Minibinder design against a RimI-like acetylase

The target was a ribosomal protein S18 acetylase RimI-like enzyme from Geodermatophilales: MTVRIAAPYDIDALGAFVRAVPEPERAFYKDNGTDDELAQRWSESDPLRLISVRDDGAIRGIIGIRRGQGQSAHVGEIMLVVHPAHRRQGVASELVKAAMVEAMRAGITHIFVEVTANQQSMIDMFRTLGFTGEALLRGFIKEADGQLVDLIMLTNRVEENWAAANAVGLDLDGELE

The starting design was a 63-residue, three-helix minibinder: MKEKRVEKLKRVVEKIKDPKVKKEYEDLIEYFEEVEFESEKQQKAVFIQILNMIINSLLQERQ

Folding the sequences together gives this model.
Amino acid sequence: MTVRIAAPYDIDALGAFVRAVPEPERAFYKDNGTDDELAQRWSESDPLRLISVRDDGAIRGIIGIRRGQGQSAHVGEIMLVVHPAHRRQGVASELVKAAMVEAMRAGITHIFVEVTANQQSMIDMFRTLGFTGEALLRGFIKEADGQLVDLIMLTNRVEENWAAANAVGLDLDGELE
Amino acid sequence: MKEKRVEKLKRVVEKIKDPKVKKEYEDLIEYFEEVEFESEKQQKAVFIQILNMIINSLLQERQ
């Protein structure tokens, strides 16, 4: 799997990626601009961005981590887009796993993501990765057809979970002290 | 210390039955092994997070 930090030399592949993902399908990435402006910004190192790349150089998906301001500098928001042709192939899961490692290397200890309630497979994936629901905001998202959907805030923070290890028969003595 | 943590992660991931999920965590462990950390505290925090992800996957398999 070829997940890595996006770099300036990725700008052409990012341009192709932006053009391939219709704007409604990337609305929650929370970045606006022309396709060229997005490709330029997404090739930059701030905020932290990781991409999933095929052997031929095409981008399967991108994840960004936006650090909080001021007293929330330890908090990161995940923003994620997967190419429609690569959905349900584990791309999102691999991006999130690598992004969580990079976020923590950058001093982020509290991570959240906003997902619409109708994205059940994404919610399930985040829950498998240890995210939990913190808030439900009813009707906060208006889809292109005018339908209102609920917004869910999922969170993750570093903690030791000794009880879960016992449930699966793992002995973690020595590492959790 | 990192070497012991990598070894423990590898041992835990072997318990995953789904070969696709197992491979994804093997790749993540390689990533953990390759990257540098600013402190022991930071490395431990990342180790615990990866371990929690693997444990959550094992719990899902037992449902």

The site took in the target helix bearing Lys97, Val101 and Arg105, the surface around Thr128, and the C-terminal stretch from Val158 to Leu176. Each mutant was built on, and compared with, the best design so far, called the template. All structures and outcomes were computed, so however believable an effect on binding looks, it remains a prediction.

I48P+L51E altered the binder's third helix, where Ile48 lay against target Glu160 and Leu51 against target Leu172. The mutant underperformed in silico by a wide margin, and no reliable complex emerged. Proline may have disrupted the helix, or glutamate may have been a poor neighbour for a leucine in an acidic stretch.

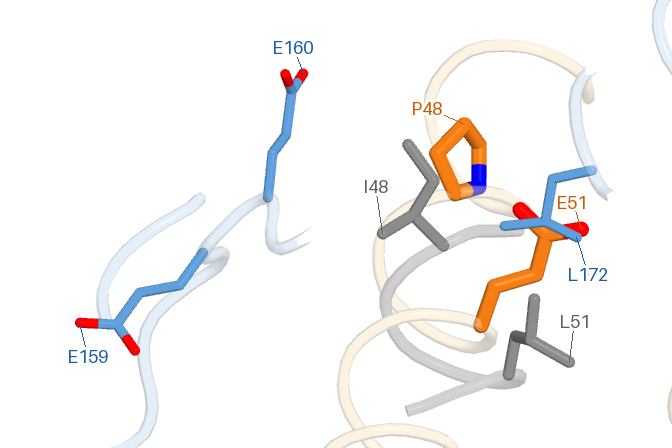
I48P+L51E near target Glu159, Glu160 and Leu172, with old side chains in gray, new ones in orange and target residues in blue. Here and below, any dashes link polar atoms that lie close in one sampled model; the discussion ignores those that don't recur across predictions.

V35L+L58Y changed Val35, in the binder's loop against target Arg105, and Leu58, on the third helix against target Val168. It outperformed the starting design in silico and became the template. Both new residues kept the same partners. Larger side chains may have covered them better, though neither change was tested alone.

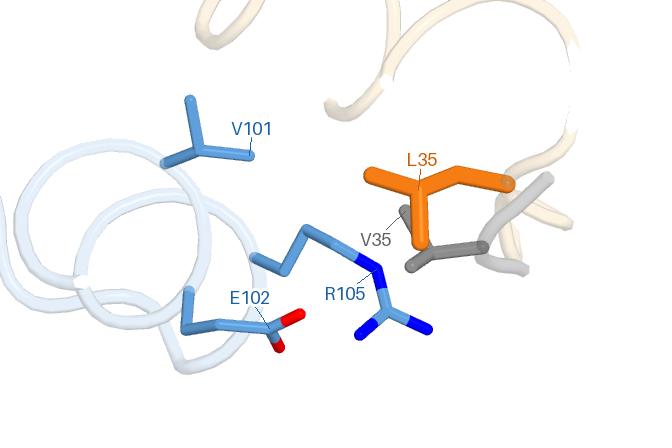
V35L beside target Val101, Glu102 and Arg105.

K8Y+L35E+Q42N involved first-helix Lys8, which touched target Leu170 and hydrogen-bonded to the Asp171 backbone, along with binder Leu35 and Gln42, both against target Arg105. In silico, the mutant underperformed. Tyr8 reached target Leu172 and Glu175, Glu35 formed a salt bridge with Arg105, and Asn42 bonded to the target backbone. These contacts did not explain the decline, although losing a positive charge near the target's acidic tail may have contributed.

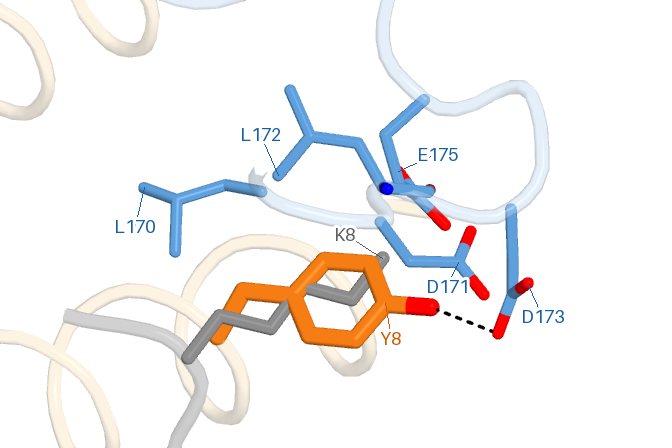
K8Y beside the target stretch from Leu170 to Glu175.

I48K replaced a third-helix isoleucine that, in this template, only grazed target Val158 and Trp162. This mutant outperformed the template in silico and took its place. Lys48 packed against target Trp162 and Leu176, while binder Leu51 regained contact with target Leu172. Lysine probably suited the spot because its long stem could reach nonpolar neighbours while its charge complemented an acidic region.

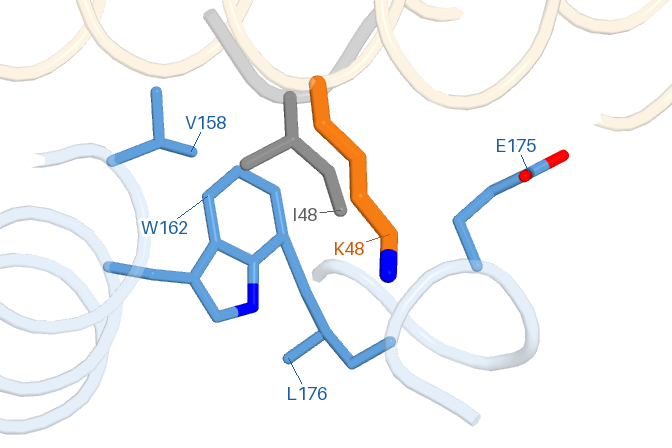
I48K with target Val158, Trp162, Glu175 and Leu176.

N56D put a charge on a third-helix residue that rested against target Gly130. Despite the similar shape, it underperformed badly in silico. Asp56 held no lasting contact, and neighbouring binder Ser57 lost its hydrogen bonds to the target's Thr128 backbone. A carboxylate was probably costly to shield from water here, and unlike an amide it could not donate a hydrogen bond.

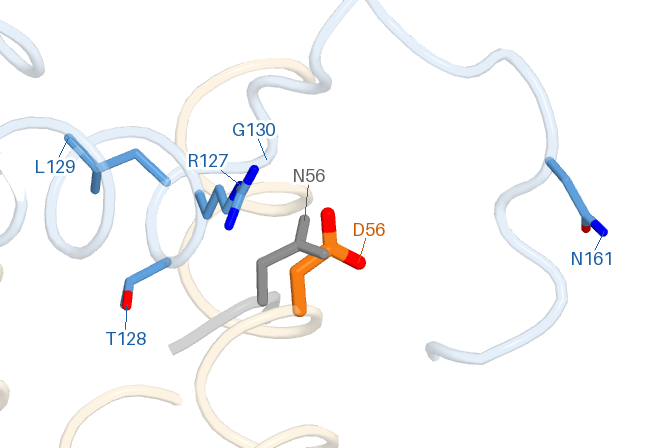
N56D near target Thr128, Leu129, Gly130 and Asn161.

I55Q changed the adjacent binder residue, which packed against target Ala165. The result fell far short of the template in silico. Gln55 touched target Leu170 instead, and binder Arg5 and Phe47 both lost hold of target Glu175. This greasy part of the target probably needed a nonpolar partner.

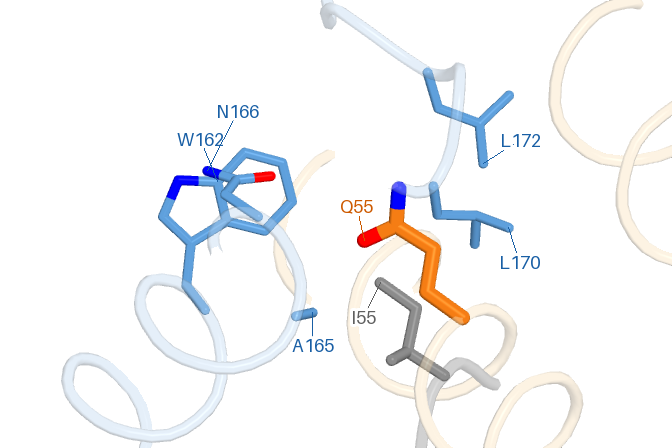
I55Q among target Trp162, Ala165, Leu170 and Leu172.

V21I+L28F+Q49L combined changes on the binder's second and third helices. Val21 had no regular partner, Leu28 touched target Met1, Lys97 and Val101, and Gln49 lay on target Met100, Met104 and Val158. The combination strongly underperformed in silico. Ile21 stayed clear of the target, Phe28 touched Lys97, Ala98 and Val101, and Leu49 added Val101, while binder Phe37 and Val46 lost target Arg105. Extra bulk may have unsettled the packing, but this mutant alone could not show which change was responsible.

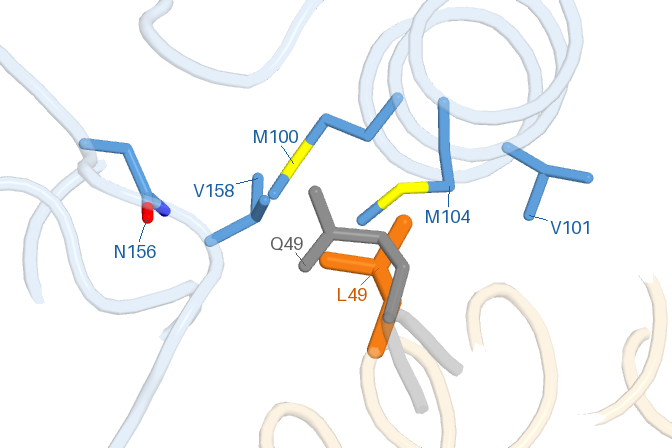
Q49L with target Met100, Val101, Met104 and Val158.

Q49R changed only the binder glutamine on target Met100, Met104 and Val158. It underperformed the template in silico. Arg49 hydrogen-bonded to target Thr109 and Asn156 but kept only Met104 of its packing partners. The new bonds apparently did not repay the lost nonpolar contact.

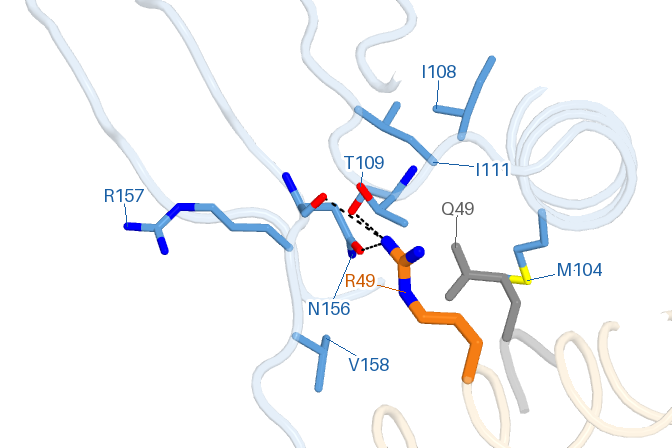
Q49R with target Met104, Thr109, Asn156 and Val158.

L28F+A45K enlarged binder Leu28, which touched target Met1, Lys97 and Val101, and third-helix Ala45, which touched target Met104. In silico it underperformed severely, with no dependable placement on the target. Either larger side chain could have crowded the target helix.

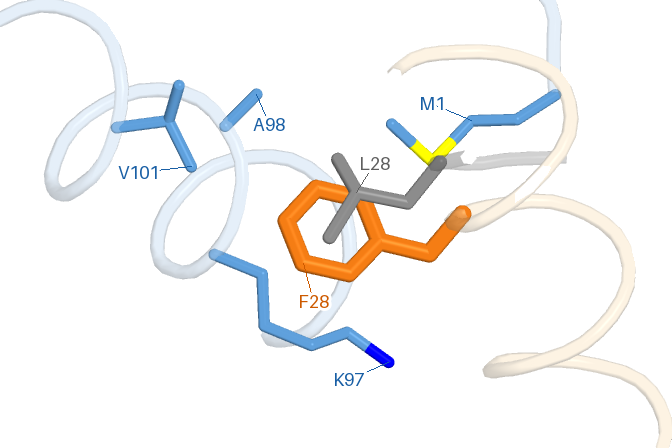
L28F near target Met1, Lys97, Ala98 and Val101.

V21I+Q42E+Q49L changed binder Val21, which lacked a partner, Gln42, which bonded to the backbone of target Arg105, and Gln49 on the target's methionine patch. The mutant outperformed the template in silico, and all three changes were carried forward. Glu42 formed a salt bridge with Arg105, Leu49 covered target Met100, Val101, Met104 and Val158, and Ile21 still made no regular contact. Charge pairing and a better hydrophobic match were both plausible contributors. The result also cast suspicion on L28F in the earlier mutant that shared V21I and Q49L.

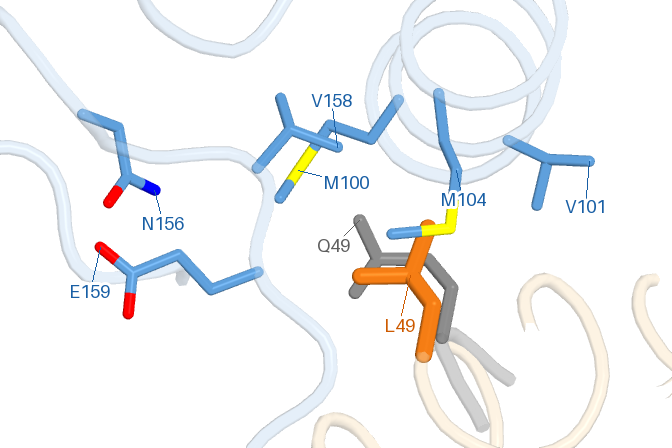
Q49L among target Met100, Val101, Met104 and Val158.

K23V+Y31D+F37N replaced binder Lys23, which had no consistent contact, Phe37, which brushed target Arg105, and second-helix Tyr31, which packed on target Val3 and Glu102 and hydrogen-bonded to the latter. It underperformed heavily in silico. The binder shifted, and none of the new residues held the target. Exchanging the tyrosine ring for a negative charge beside Glu102 was a likely cause, though it was not isolated.

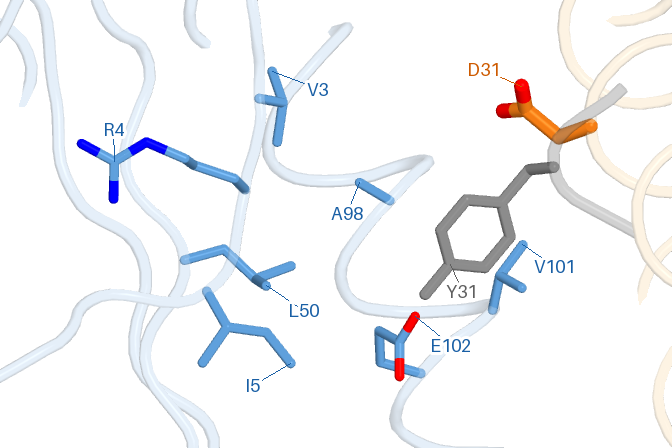
Y31D near target Val3, Val101 and Glu102.

L28F was then made by itself, at a binder position that now touched only target Lys97. The in silico outcome was a large underperformance. Phe28 added target Ala98 and Val101, but binder Glu24, Tyr31 and Leu35 lost contacts with target Ser93, Glu102 and Arg105, respectively. The ring probably acted as a wedge, gaining contacts at its neighbours' expense.

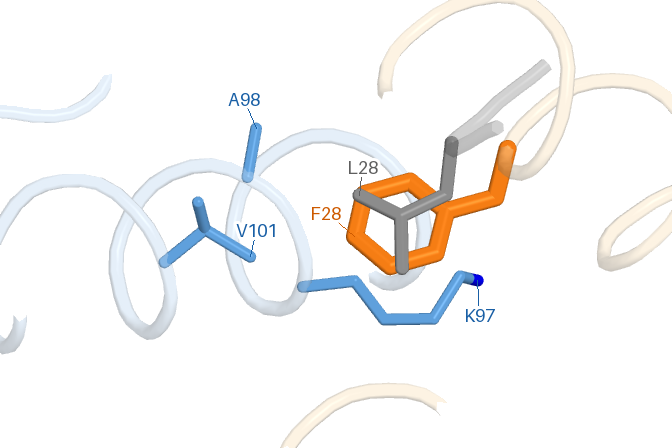
L28F against target Lys97, Ala98 and Val101.

L28F+E36P+V46I changed binder Leu28 on target Lys97, loop residue Glu36, whose backbone bonded to target Arg105, and third-helix Val46 on target Val101 and Arg105. This set underperformed greatly in silico. Pro36 and Ile46 preserved their predecessors' contacts, while the losses seen with L28F alone recurred. Phe28 was probably enough to account for the result.

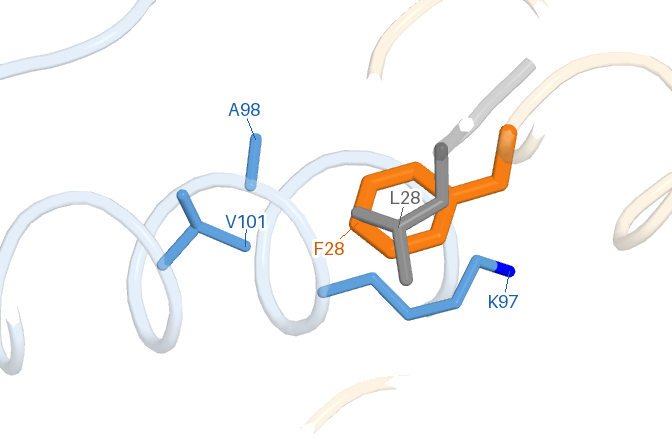
L28F in the triple mutant, with target Lys97, Ala98 and Val101.

Y25F+L28F altered two second-helix residues that both lay against target Lys97. The template far outperformed this mutant in silico. Both phenylalanines touched Lys97 and Phe28 also reached Val101, but binder Glu24 lost its hydrogen bond to target Ser93 and its salt bridge to Lys97. Removing the tyrosine hydroxyl apparently did not make room for Phe28.

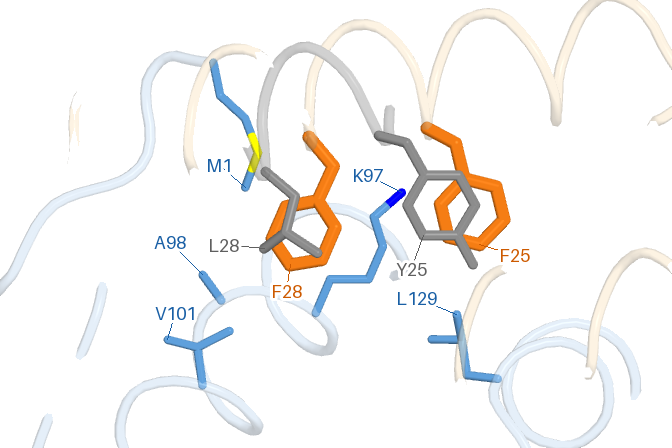
Y25F+L28F around target Lys97, Ala98 and Val101.

K20E+L35F+L49S changed binder Lys20, which skimmed the target loop from Arg88 to Gly90, Leu35 on target Arg105, and Leu49 on the methionine patch. It underperformed sharply in silico. The binder moved, leaving Glu20 just within reach of target Thr128 and Phe35 spread over Val101, Glu102 and Arg105. Ser49 lost target Met100 and Val101 and was probably too small and polar for the patch, although the other changes may have shared the blame.

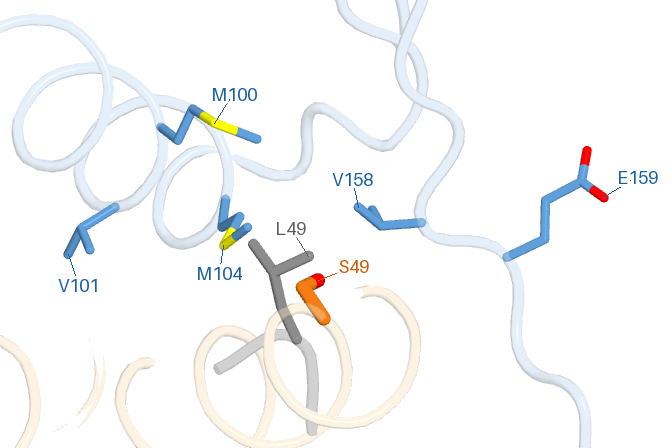
L49S with target Met100, Val101, Met104 and Val158.

V46Y enlarged the third-helix valine that sat against target Val101 and Arg105. In silico the mutant underperformed drastically, yielding no trustworthy complex. There was probably too little room for an aromatic ring where the two helices met.

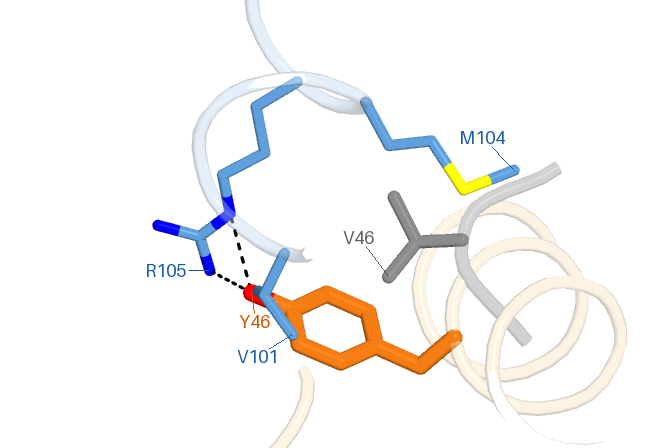
V46Y near target Val101, Met104 and Arg105.

L35D placed an acid at the binder loop position that packed against target Arg105. It underperformed by a long way in silico, and its binding position could not be predicted with confidence. The nearby positive charge evidently did not compensate for losing the leucine. This position probably served to cover the arginine's nonpolar stem, and an acid could also have been repelled by target Glu102.

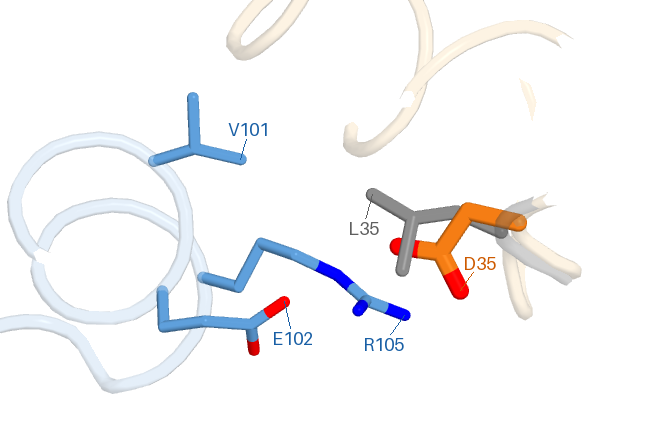
L35D laid onto the template's pose, near target Val101, Glu102 and Arg105.

The best design carried V21I+V35L+Q42E+I48K+Q49L+L58Y, had a confidently predicted interface, and far outperformed the start in silico: MKEKRVEKLKRVVEKIKDPKIKKEYEDLIEYFEELEFESEKEQKAVFKLILNMIINSYLQERQ

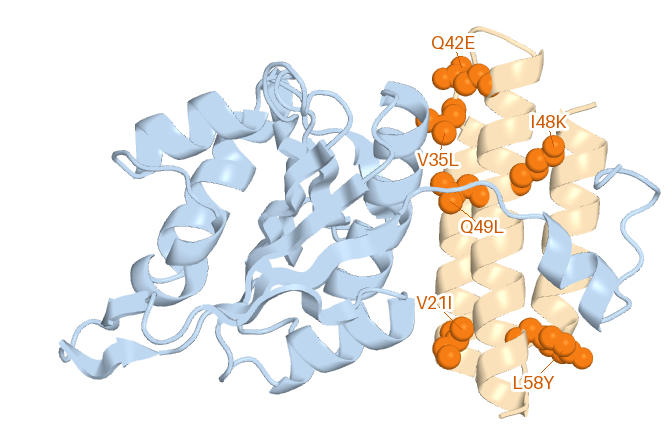
The final complex, with the target in pale blue, the binder in pale orange and side chains that differ from the start as orange spheres.

Overall, the predictions favored modestly sized aliphatic side chains along the target helix: binder Leu28 at Lys97, Val46 at Val101, and Leu49 across Met100, Val101, Met104 and Val158. Target Arg105 was best served by binder Leu35 for packing and Glu42 for charge, and target Val3 and Glu102 by binder Tyr31. The preferences at 31, 42 and 49 rested largely on combined changes. At the target's C-terminal end, the models favored a nonpolar binder Ile55 against Ala165 and Leu170, and Lys48 beside Trp162 and Glu160, with Arg5 and Lys8 pairing with Glu175.

The predictions disfavored aromatic bulk at binder positions 28 and 46, aspartate at 35 and 56, glutamine at 55 and arginine at 49. Proline at 48 together with glutamate at 51 also fared badly. Extra contacts were a poor guide when they came at the cost of the surrounding fit.